# Fitting a helical minibinder to a DUF4325 domain

A surface that mixes nonpolar patches with charged side chains poses a double problem: a binder must cover the patches closely without stranding the charges away from water or a partner. The site considered here, on a DUF4325 domain-containing protein from Chloroflexota, presents this mixture across helices and loops.

Target sequence: MNRIQLAEQIGKYCVTVQDGQRVYAQIYPLLKAAQPVQLDFAGVQVVASPFLNVAVGRLLRDFDSETLNKLLKFENLAVGFKPILRRVIENAKRYYADPKYREAVEAVITKREEDFDAD

The starting minibinder has 70 residues and meets the target with two helices.

Starting sequence: MKKRKFSEEEIEVLRELVEILRDQIIEFREIFKKYRSSGDPDLPEKLFEHYEMFRFTYQQLKSILESEEQ

Here is the predicted structure of the unmutated complex.
Amino acid sequence: MNRIQLAEQIGKYCVTVQDGQRVYAQIYPLLKAAQPVQLDFAGVQVVASPFLNVAVGRLLRDFDSETLNKLLKFENLAVGFKPILRRVIENAKRYYADPKYREAVEAVITKREEDFDAD
Amino acid sequence: MKKRKFSEEEIEVLRELVEILRDQIIEFREIFKKYRSSGDPDLPEKLFEHYEMFRFTYQQLKSILESEEQ
């Protein structure tokens, strides 16, 4: 059983992209090898979307939601943060499963950058 | 004179991105409010850079959307 104790590895705040990358890098090879993983939030006081987008949302690039539901479990996540997790997963599913949506997102980002830099 | 030219599909995506960013900004503000009195400097510092980037991006995209919808 691969239990990841986030408070011990990250601390009481799971909120940054950088910390999300550490967790993603740790669990991705385990999931690729079809090994179950538990993310244990005991002792974590705050969870925010920048962390979850990278640690969990990015997994939907390479794993479908059925596989992740089977292999990846969330333990001791405070009820107030569950809506954030749900939103992260829903957004990631659309982004990675819908090439037309993904292309439009990237076009909007590109046109915004061109306008910003044109000055 | 330069005009921003977005397709109808791109305008719909822009609306969605503005709403997503708005929700993230609200999330950050609730976190700051809830834990402001804790006296823990690590929480505000860790989140502040992300918050400022999202707030700036939200303002840019929202301004573009308002211009396109008028």

All structures and outcomes described here come from computation, and none from experiment. Each trial makes substitutions in the working design, the best binder so far, and is compared with it.

## The two ends of the interface

Trial 1 combines E10->R, L43->V and L61->I, and predicted binding is much weaker. The complex cannot be modelled reliably, so only the old contacts offer clues. Binder E10 forms a salt bridge with target K111, which arginine would turn into a pairing of like charges. Binder L43 and L61 rest against target Y13 and R112, and their β-branched replacements suit helices less well. Any of these could contribute.

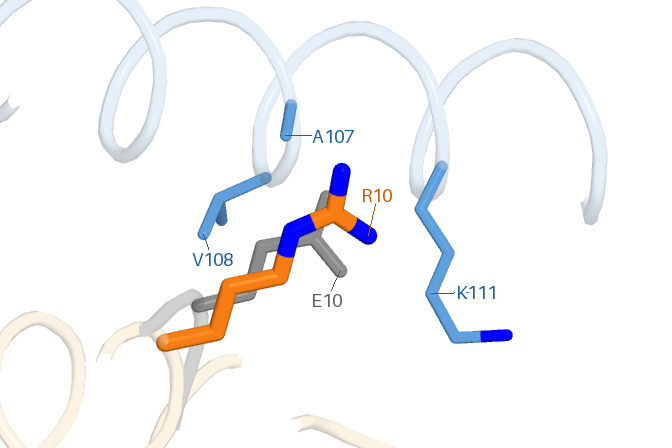
E10->R near target A107, V108 and K111, with the old side chain gray, the new one orange and target residues blue. Throughout, dashed lines are the polar contacts of just the one model drawn; the text counts only contacts that most of the models share.

In trial 2, E9->K, I31->F, Y35->I and D40->S leave predicted binding about the same, and none is kept. The binder repositions. Its K9 pairs with target D98 but approaches the positive R94, and its F31 reaches target Y13 and Q45 as well as V46. Binder positions 35 and 40 lose their contacts, including the salt bridge to target K12. Gains and losses may cancel.

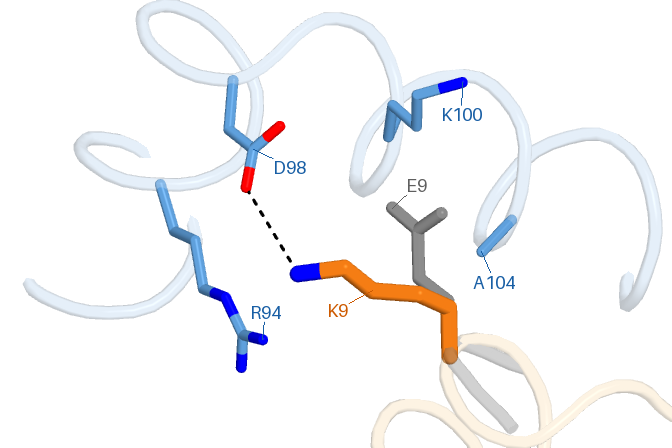
E9->K near target R94, D98, K100 and A104, with the old binder laid onto the new pose.

Trial 3, with E16->F, Y35->F and D40->W, is disfavored by the calculation and yields no dependable model. Each substitution removes a polar group that had a partner: binder E16 pairs with target R94, Y35 hydrogen-bonds to the backbone of target Q45, and D40 engages target K12 and Y13. Since trial 2 tolerates losing these same interactions, the added aromatic bulk may also matter.

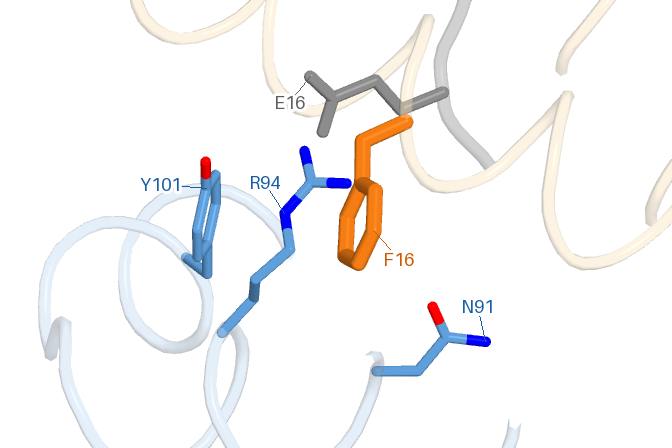
E16->F beside target N91, R94 and Y101.

Trial 4 makes the single substitution D42->E, and predicted binding is stronger. Both acids lie against target Y13, but binder K46 now gains a hydrogen bond to that tyrosine's backbone. Glutamate keeps the charge and is the better helix former, so it may steady this part of helix 2. E42 enters the working design.

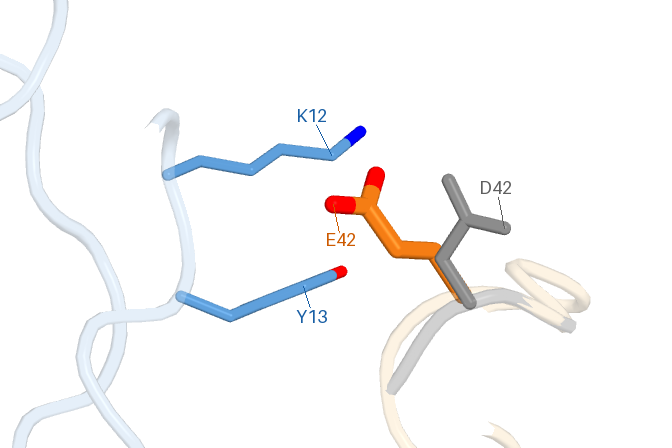
D42->E beside target K12 and Y13.

## Along helix 1

Trial 5 brings together K5->R, E9->L, I20->Q and E27->R, a set favored by the calculation. In a somewhat different pose, binder R5 adds a salt bridge to target E114 and a further hydrogen bond to the backbone of K111. Binder L9 lies across target K100, Y101 and A104, offering a nonpolar surface where glutamate scarcely made contact, and Q20 meets target R87. Binder R27 gives up the bonds to target S49 and R87 and settles near G80 and F81. All four are carried forward, though their separate effects are unknown.

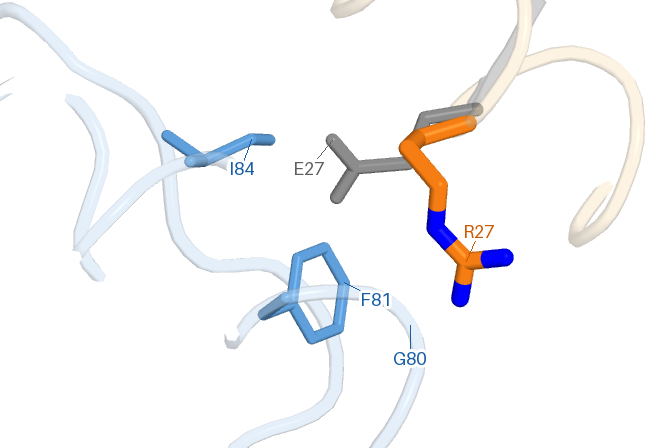
E27->R near target G80, F81 and I84, with the old binder laid onto the new pose.

With L9->F, V13->A, E16->R and I31->N in trial 6, predicted binding is far weaker, and the binder's placement is uncertain. Arginine at binder position 16 would face target R94 in place of a salt bridge, while asparagine at 31 would put a polar group against target V46. Positions 9 and 13 both change size beside target Y101 and A104. No one substitution can be blamed.

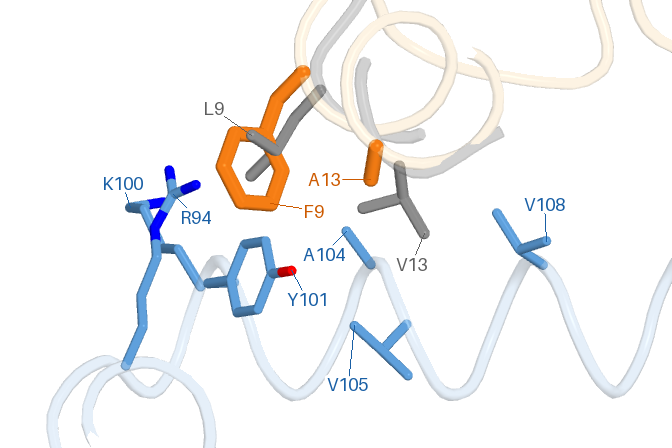
V13->A and L9->F near target K100, Y101, A104, V105 and V108, with the variant laid onto the earlier design's pose.

Trial 7 introduces E16->D, R27->E and F56->K, and the calculation favors them. The binder moves again, and its restored E27 recovers the salt bridge to target R87 and hydrogen bonds to the side chain and backbone of S49. Binder Q24 loses backbone hydrogen bonds in that region. The shorter D16 still reaches target R94 and Y101, and position 56 stays off the interface. All three join the working design. Because position 27 has changed in both directions within favored sets, its own contribution remains unsettled.

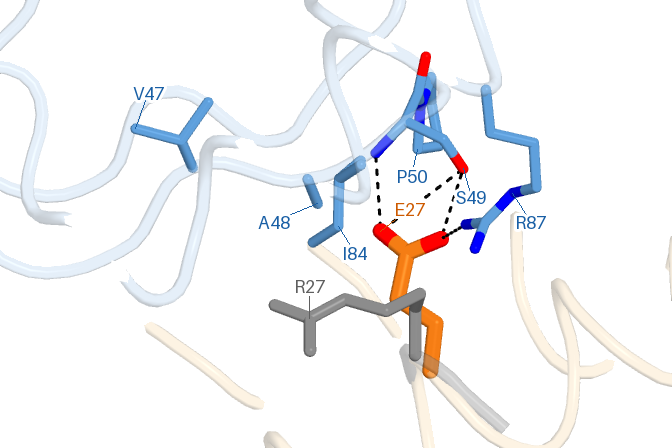
R27->E among target A48, S49, I84 and R87, with the old binder laid onto the new pose.

## The loops and the margins

In trial 8, R5->G, D40->P and Q59->E are strongly disfavored by the calculation. Glycine loses the hold on target K111 and D115, and proline loses that on target K12 and Y13; binder position 59 has no lasting contact either way. Binder K46 also parts from target Y13, V15 and D19. Loosening both ends of the interface at once is a plausible cause.

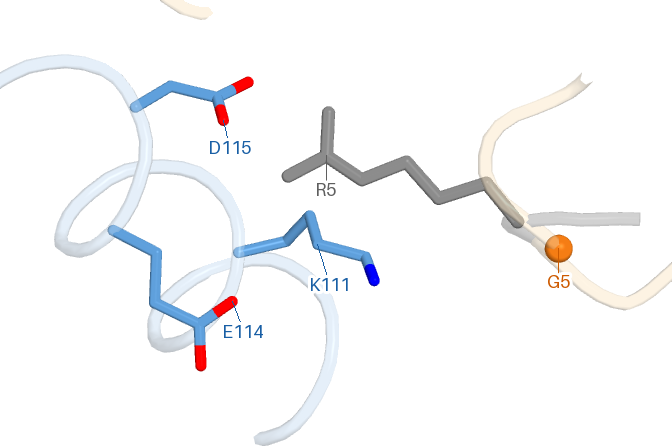
R5->G near target K111, E114 and D115.

Trial 9 tests L9->I, F54->L and I64->E, and predicted binding is much weaker. Binder I9 keeps leucine's contacts with target K100 and A104, but L54 no longer reaches target P50. Binder E64 abandons a nonpolar contact with target R112 and F116 and brings its negative charge close to D115. The two helix 2 substitutions are the likelier causes, although neither is isolated.

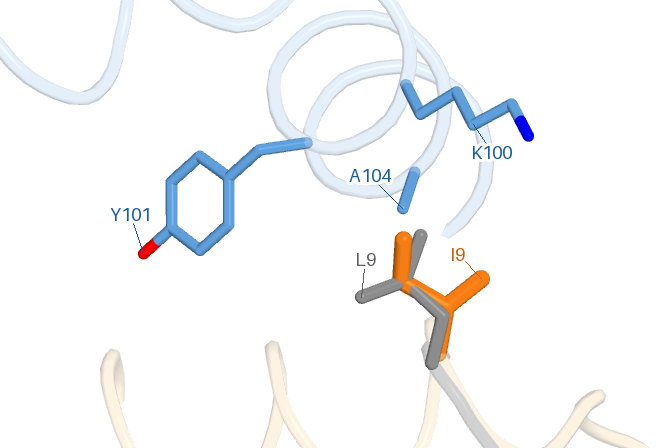
L9->I beside target K100, Y101 and A104.

L9->E alone, in trial 10, makes predicted binding weaker. Glutamate only grazes target K100 and leaves A104, and binder E10 and V13 lose touch with target V108. A nearby lysine does not guarantee a salt bridge: here, covering its hydrocarbon stem and the neighboring alanine appears more useful than offering an opposite charge.

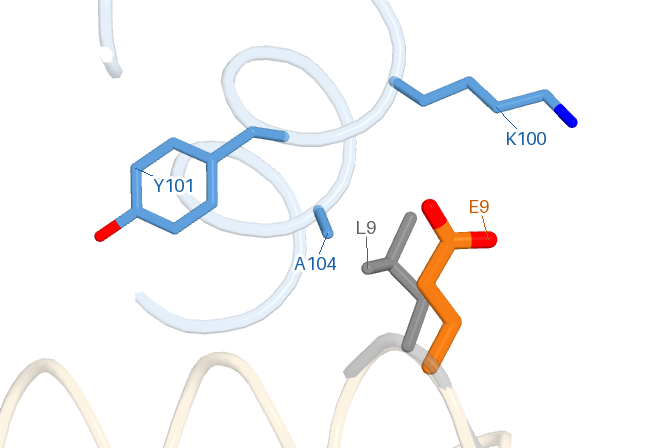
L9->E beside target K100, Y101 and A104.

Trial 11, R4->Y, leaves predicted binding essentially unchanged. Neither side chain at this binder loop position makes lasting contact with the target, which probably explains the indifference. R4 stays.

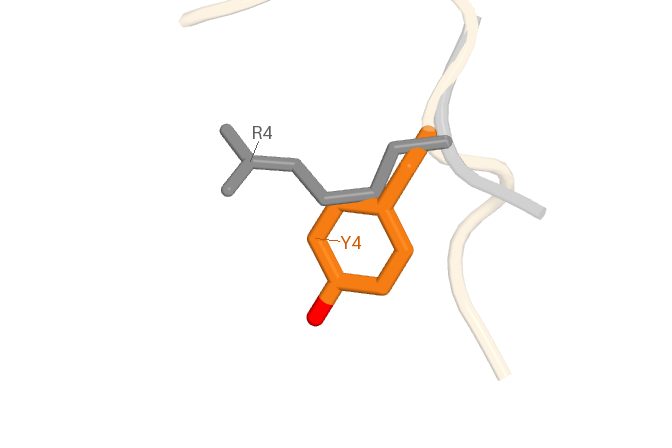
R4->Y, with no target residue close enough to be drawn.

## Nonpolar contacts of helix 1

Trial 12 pairs V13->A with I31->L, and predicted binding is stronger. Binder A13 still meets target Y101, A104 and V105 but no longer V108, while L31 keeps the contact with target V46. Binder L17 now reaches target V105 and V108, and F28 reaches target V15. A smaller residue at 13 may let the helices fit more closely, though L31 could share the credit. Both are carried forward, so alanine, part of the disfavored set in trial 6, is acceptable in this setting.

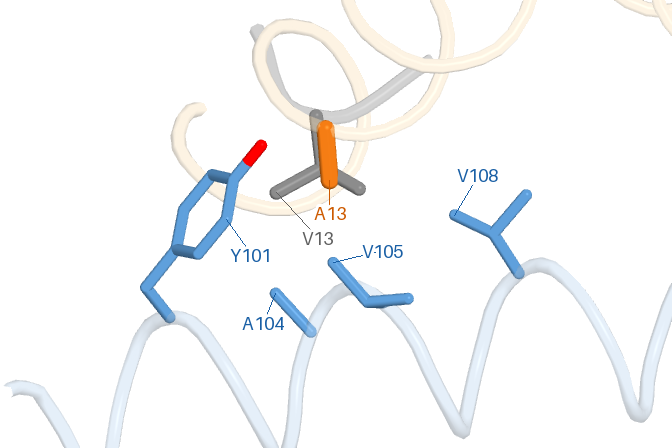
V13->A against target Y101, A104, V105 and V108.

In trial 13, E10->D, E12->K, A13->L and F28->P make predicted binding far weaker. No reliable complex emerges. The substitutions shorten the acid that reaches target K111, reverse the charge facing target R94, enlarge the residue against target Y101, and replace the ring beside target P50 with a helix-disrupting proline. Each is a reasonable suspect.

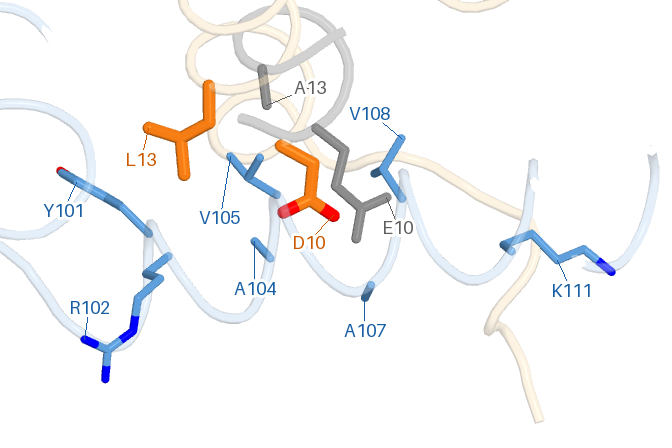
A13->L and E10->D near target Y101, A104, V105, V108 and K111.

Trial 14 combines E10->Q, F28->Y and T57->A and is disfavored by the calculation. The neutral binder Q10 loses the salt bridge to target K111, and R5 loses its backbone hydrogen bond to the same lysine. Binder Y28 hydrogen-bonds to the backbone of target V15 but gives up nonpolar contact with V15 and A48. Position 57 only brushes target R112 before and after.

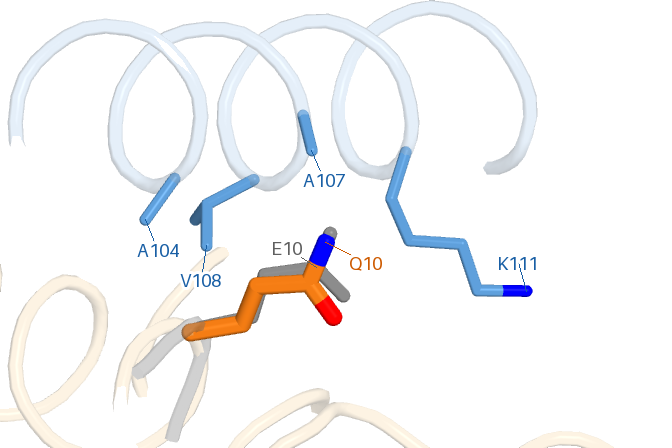
E10->Q near target A104, A107, V108 and K111.

Trial 15 isolates F28->Y, and predicted binding is weaker. The same hydrogen bond forms and the ring stays against target P50, but the nonpolar contacts with V15 and A48 again disappear, along with the bond from binder Q24 to target S49. The hydroxyl probably displaces the ring, and a hydrogen bond that merely replaces bonds to water may not repay that cost.

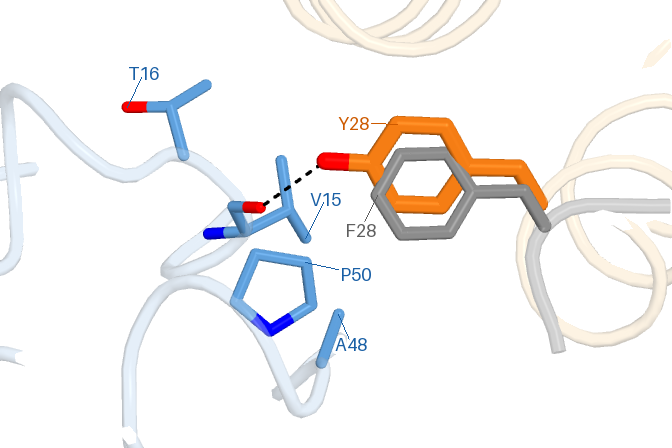
F28->Y among target V15, T16, A48 and P50.

A13->L, the only substitution in trial 16, is strongly disfavored by the calculation, with no trustworthy placement of the binder. The space against target Y101, A104 and V105 accepts alanine or valine, so leucine is probably too long. This substitution could by itself account for trial 13.

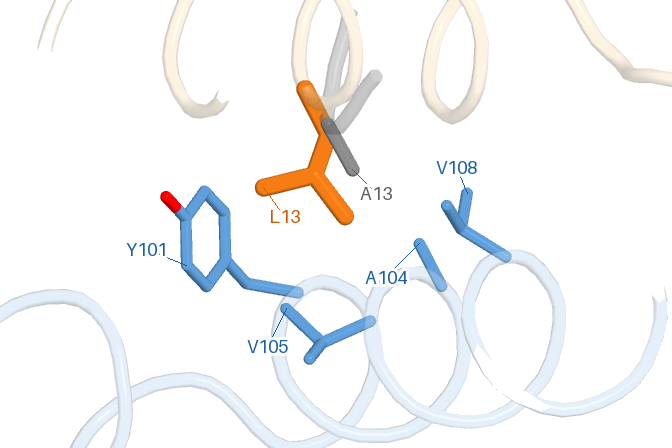
A13->L against target Y101, A104, V105 and V108.

## Helix 2 and the target surface around V15

Trial 17 makes A13->K, L43->A, K46->P and L47->D, and predicted binding is much weaker. With no dependable model, the reasons are inferred. Lysine puts length and charge into the tight space at binder position 13. In helix 2, alanine would cover less of target Y13 and V46, proline would distort the helix and remove the salt bridge to target D19, and aspartate would press a charge against target V15.

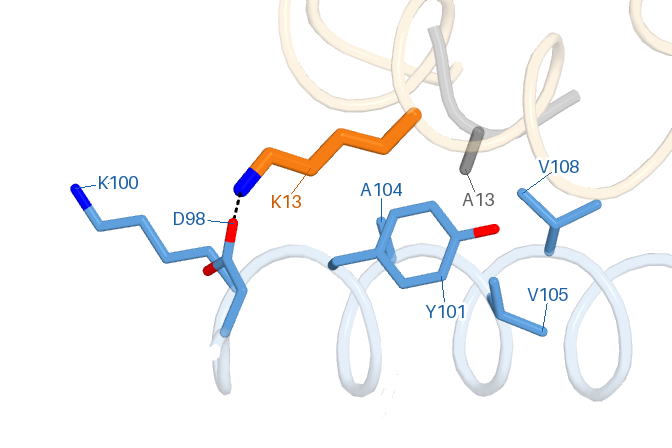
A13->K near target Y101, A104, V105 and V108.

The calculation strongly disfavors trial 18, which joins E12->D, L17->R, F28->M and K46->E. The binder is displaced, and although its D12 keeps the salt bridge to target R94, R17 leaves target V105 and V108, and M28 leaves V15, A48 and P50. Binder E46, now the same charge as target D19, loses that salt bridge and the hydrogen bond to Y13. Binder E27 also loses its bonds to target S49. The cost cannot be divided among these changes.

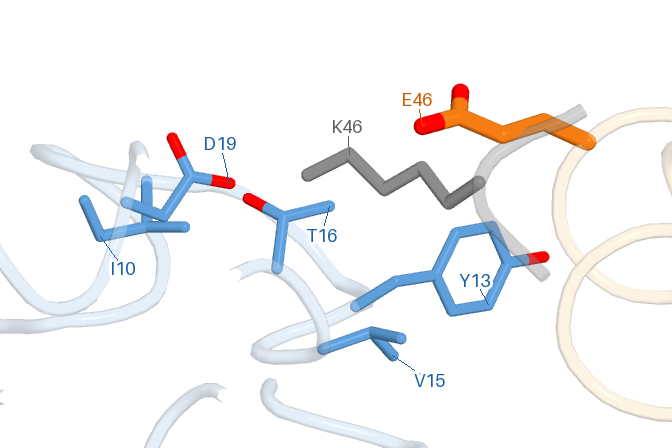
K46->E near target Y13, V15, T16 and D19.

Trial 19 makes H50->S, and predicted binding is weaker. Histidine lies against target T16, V17 and P50 and hydrogen-bonds to the backbone of V17. Serine retains none of this, and binder F28 loses contact with target V15. Polarity without reach seems insufficient here.

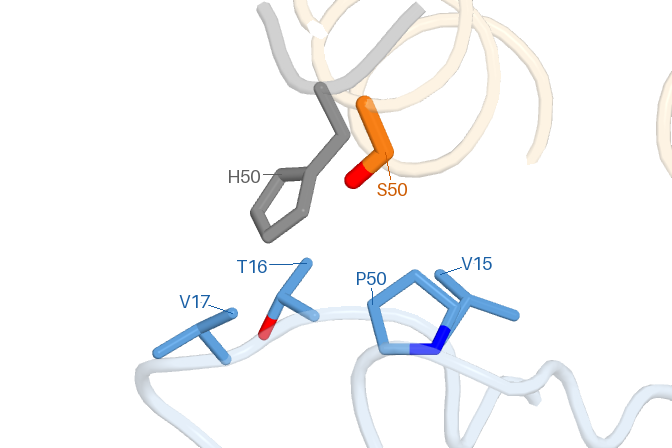
H50->S near target V15, T16, V17 and P50.

## The assembled interface

The best design is the one from trial 12. It differs from the start by K5->R, E9->L, V13->A, E16->D, I20->Q, I31->L, D42->E and F56->K. Its predicted binding is far stronger, and its interface is modelled with confidence.

Final sequence: MKKRRFSELEIEALRDLVEQLRDQIIEFRELFKKYRSSGDPELPEKLFEHYEMFRKTYQQLKSILESEEQ

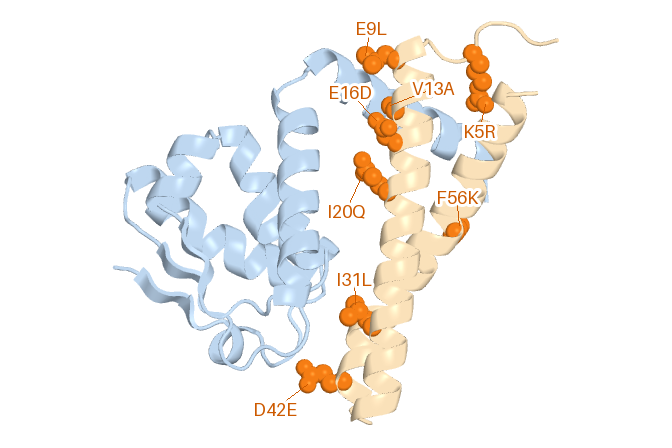
The whole final complex, with the target pale blue, the binder pale orange and side chains that differ from the start as orange spheres.

Against the target helix bearing K100, Y101, A104, V105 and V108, the predictions favor nonpolar side chains of the right size: leucine rather than glutamate at binder position 9, and a small residue at 13, flanked by L17. Around target Y13, V15, V17 and P50, they favor phenylalanine at 28, histidine at 50 and glutamate at 42. These positions have the clearest support, since all but 17 are tested singly.

The remaining evidence comes from combined substitutions and modelled contacts. It favors complementary charges, with acids at binder positions 10, 12, 16 and 27 facing target K111, R94 and R87, and bases at 5 and 46 facing target D115 and D19. Nonpolar binder residues at 31, 43, 47, 54 and 64 cover target V46, Y13, V15, P50 and F116. The predictions argue against a long side chain at 13 and a hydroxyl on the ring at 28, and, less directly, against proline within the helices, charges on nonpolar patches and like charges facing one another.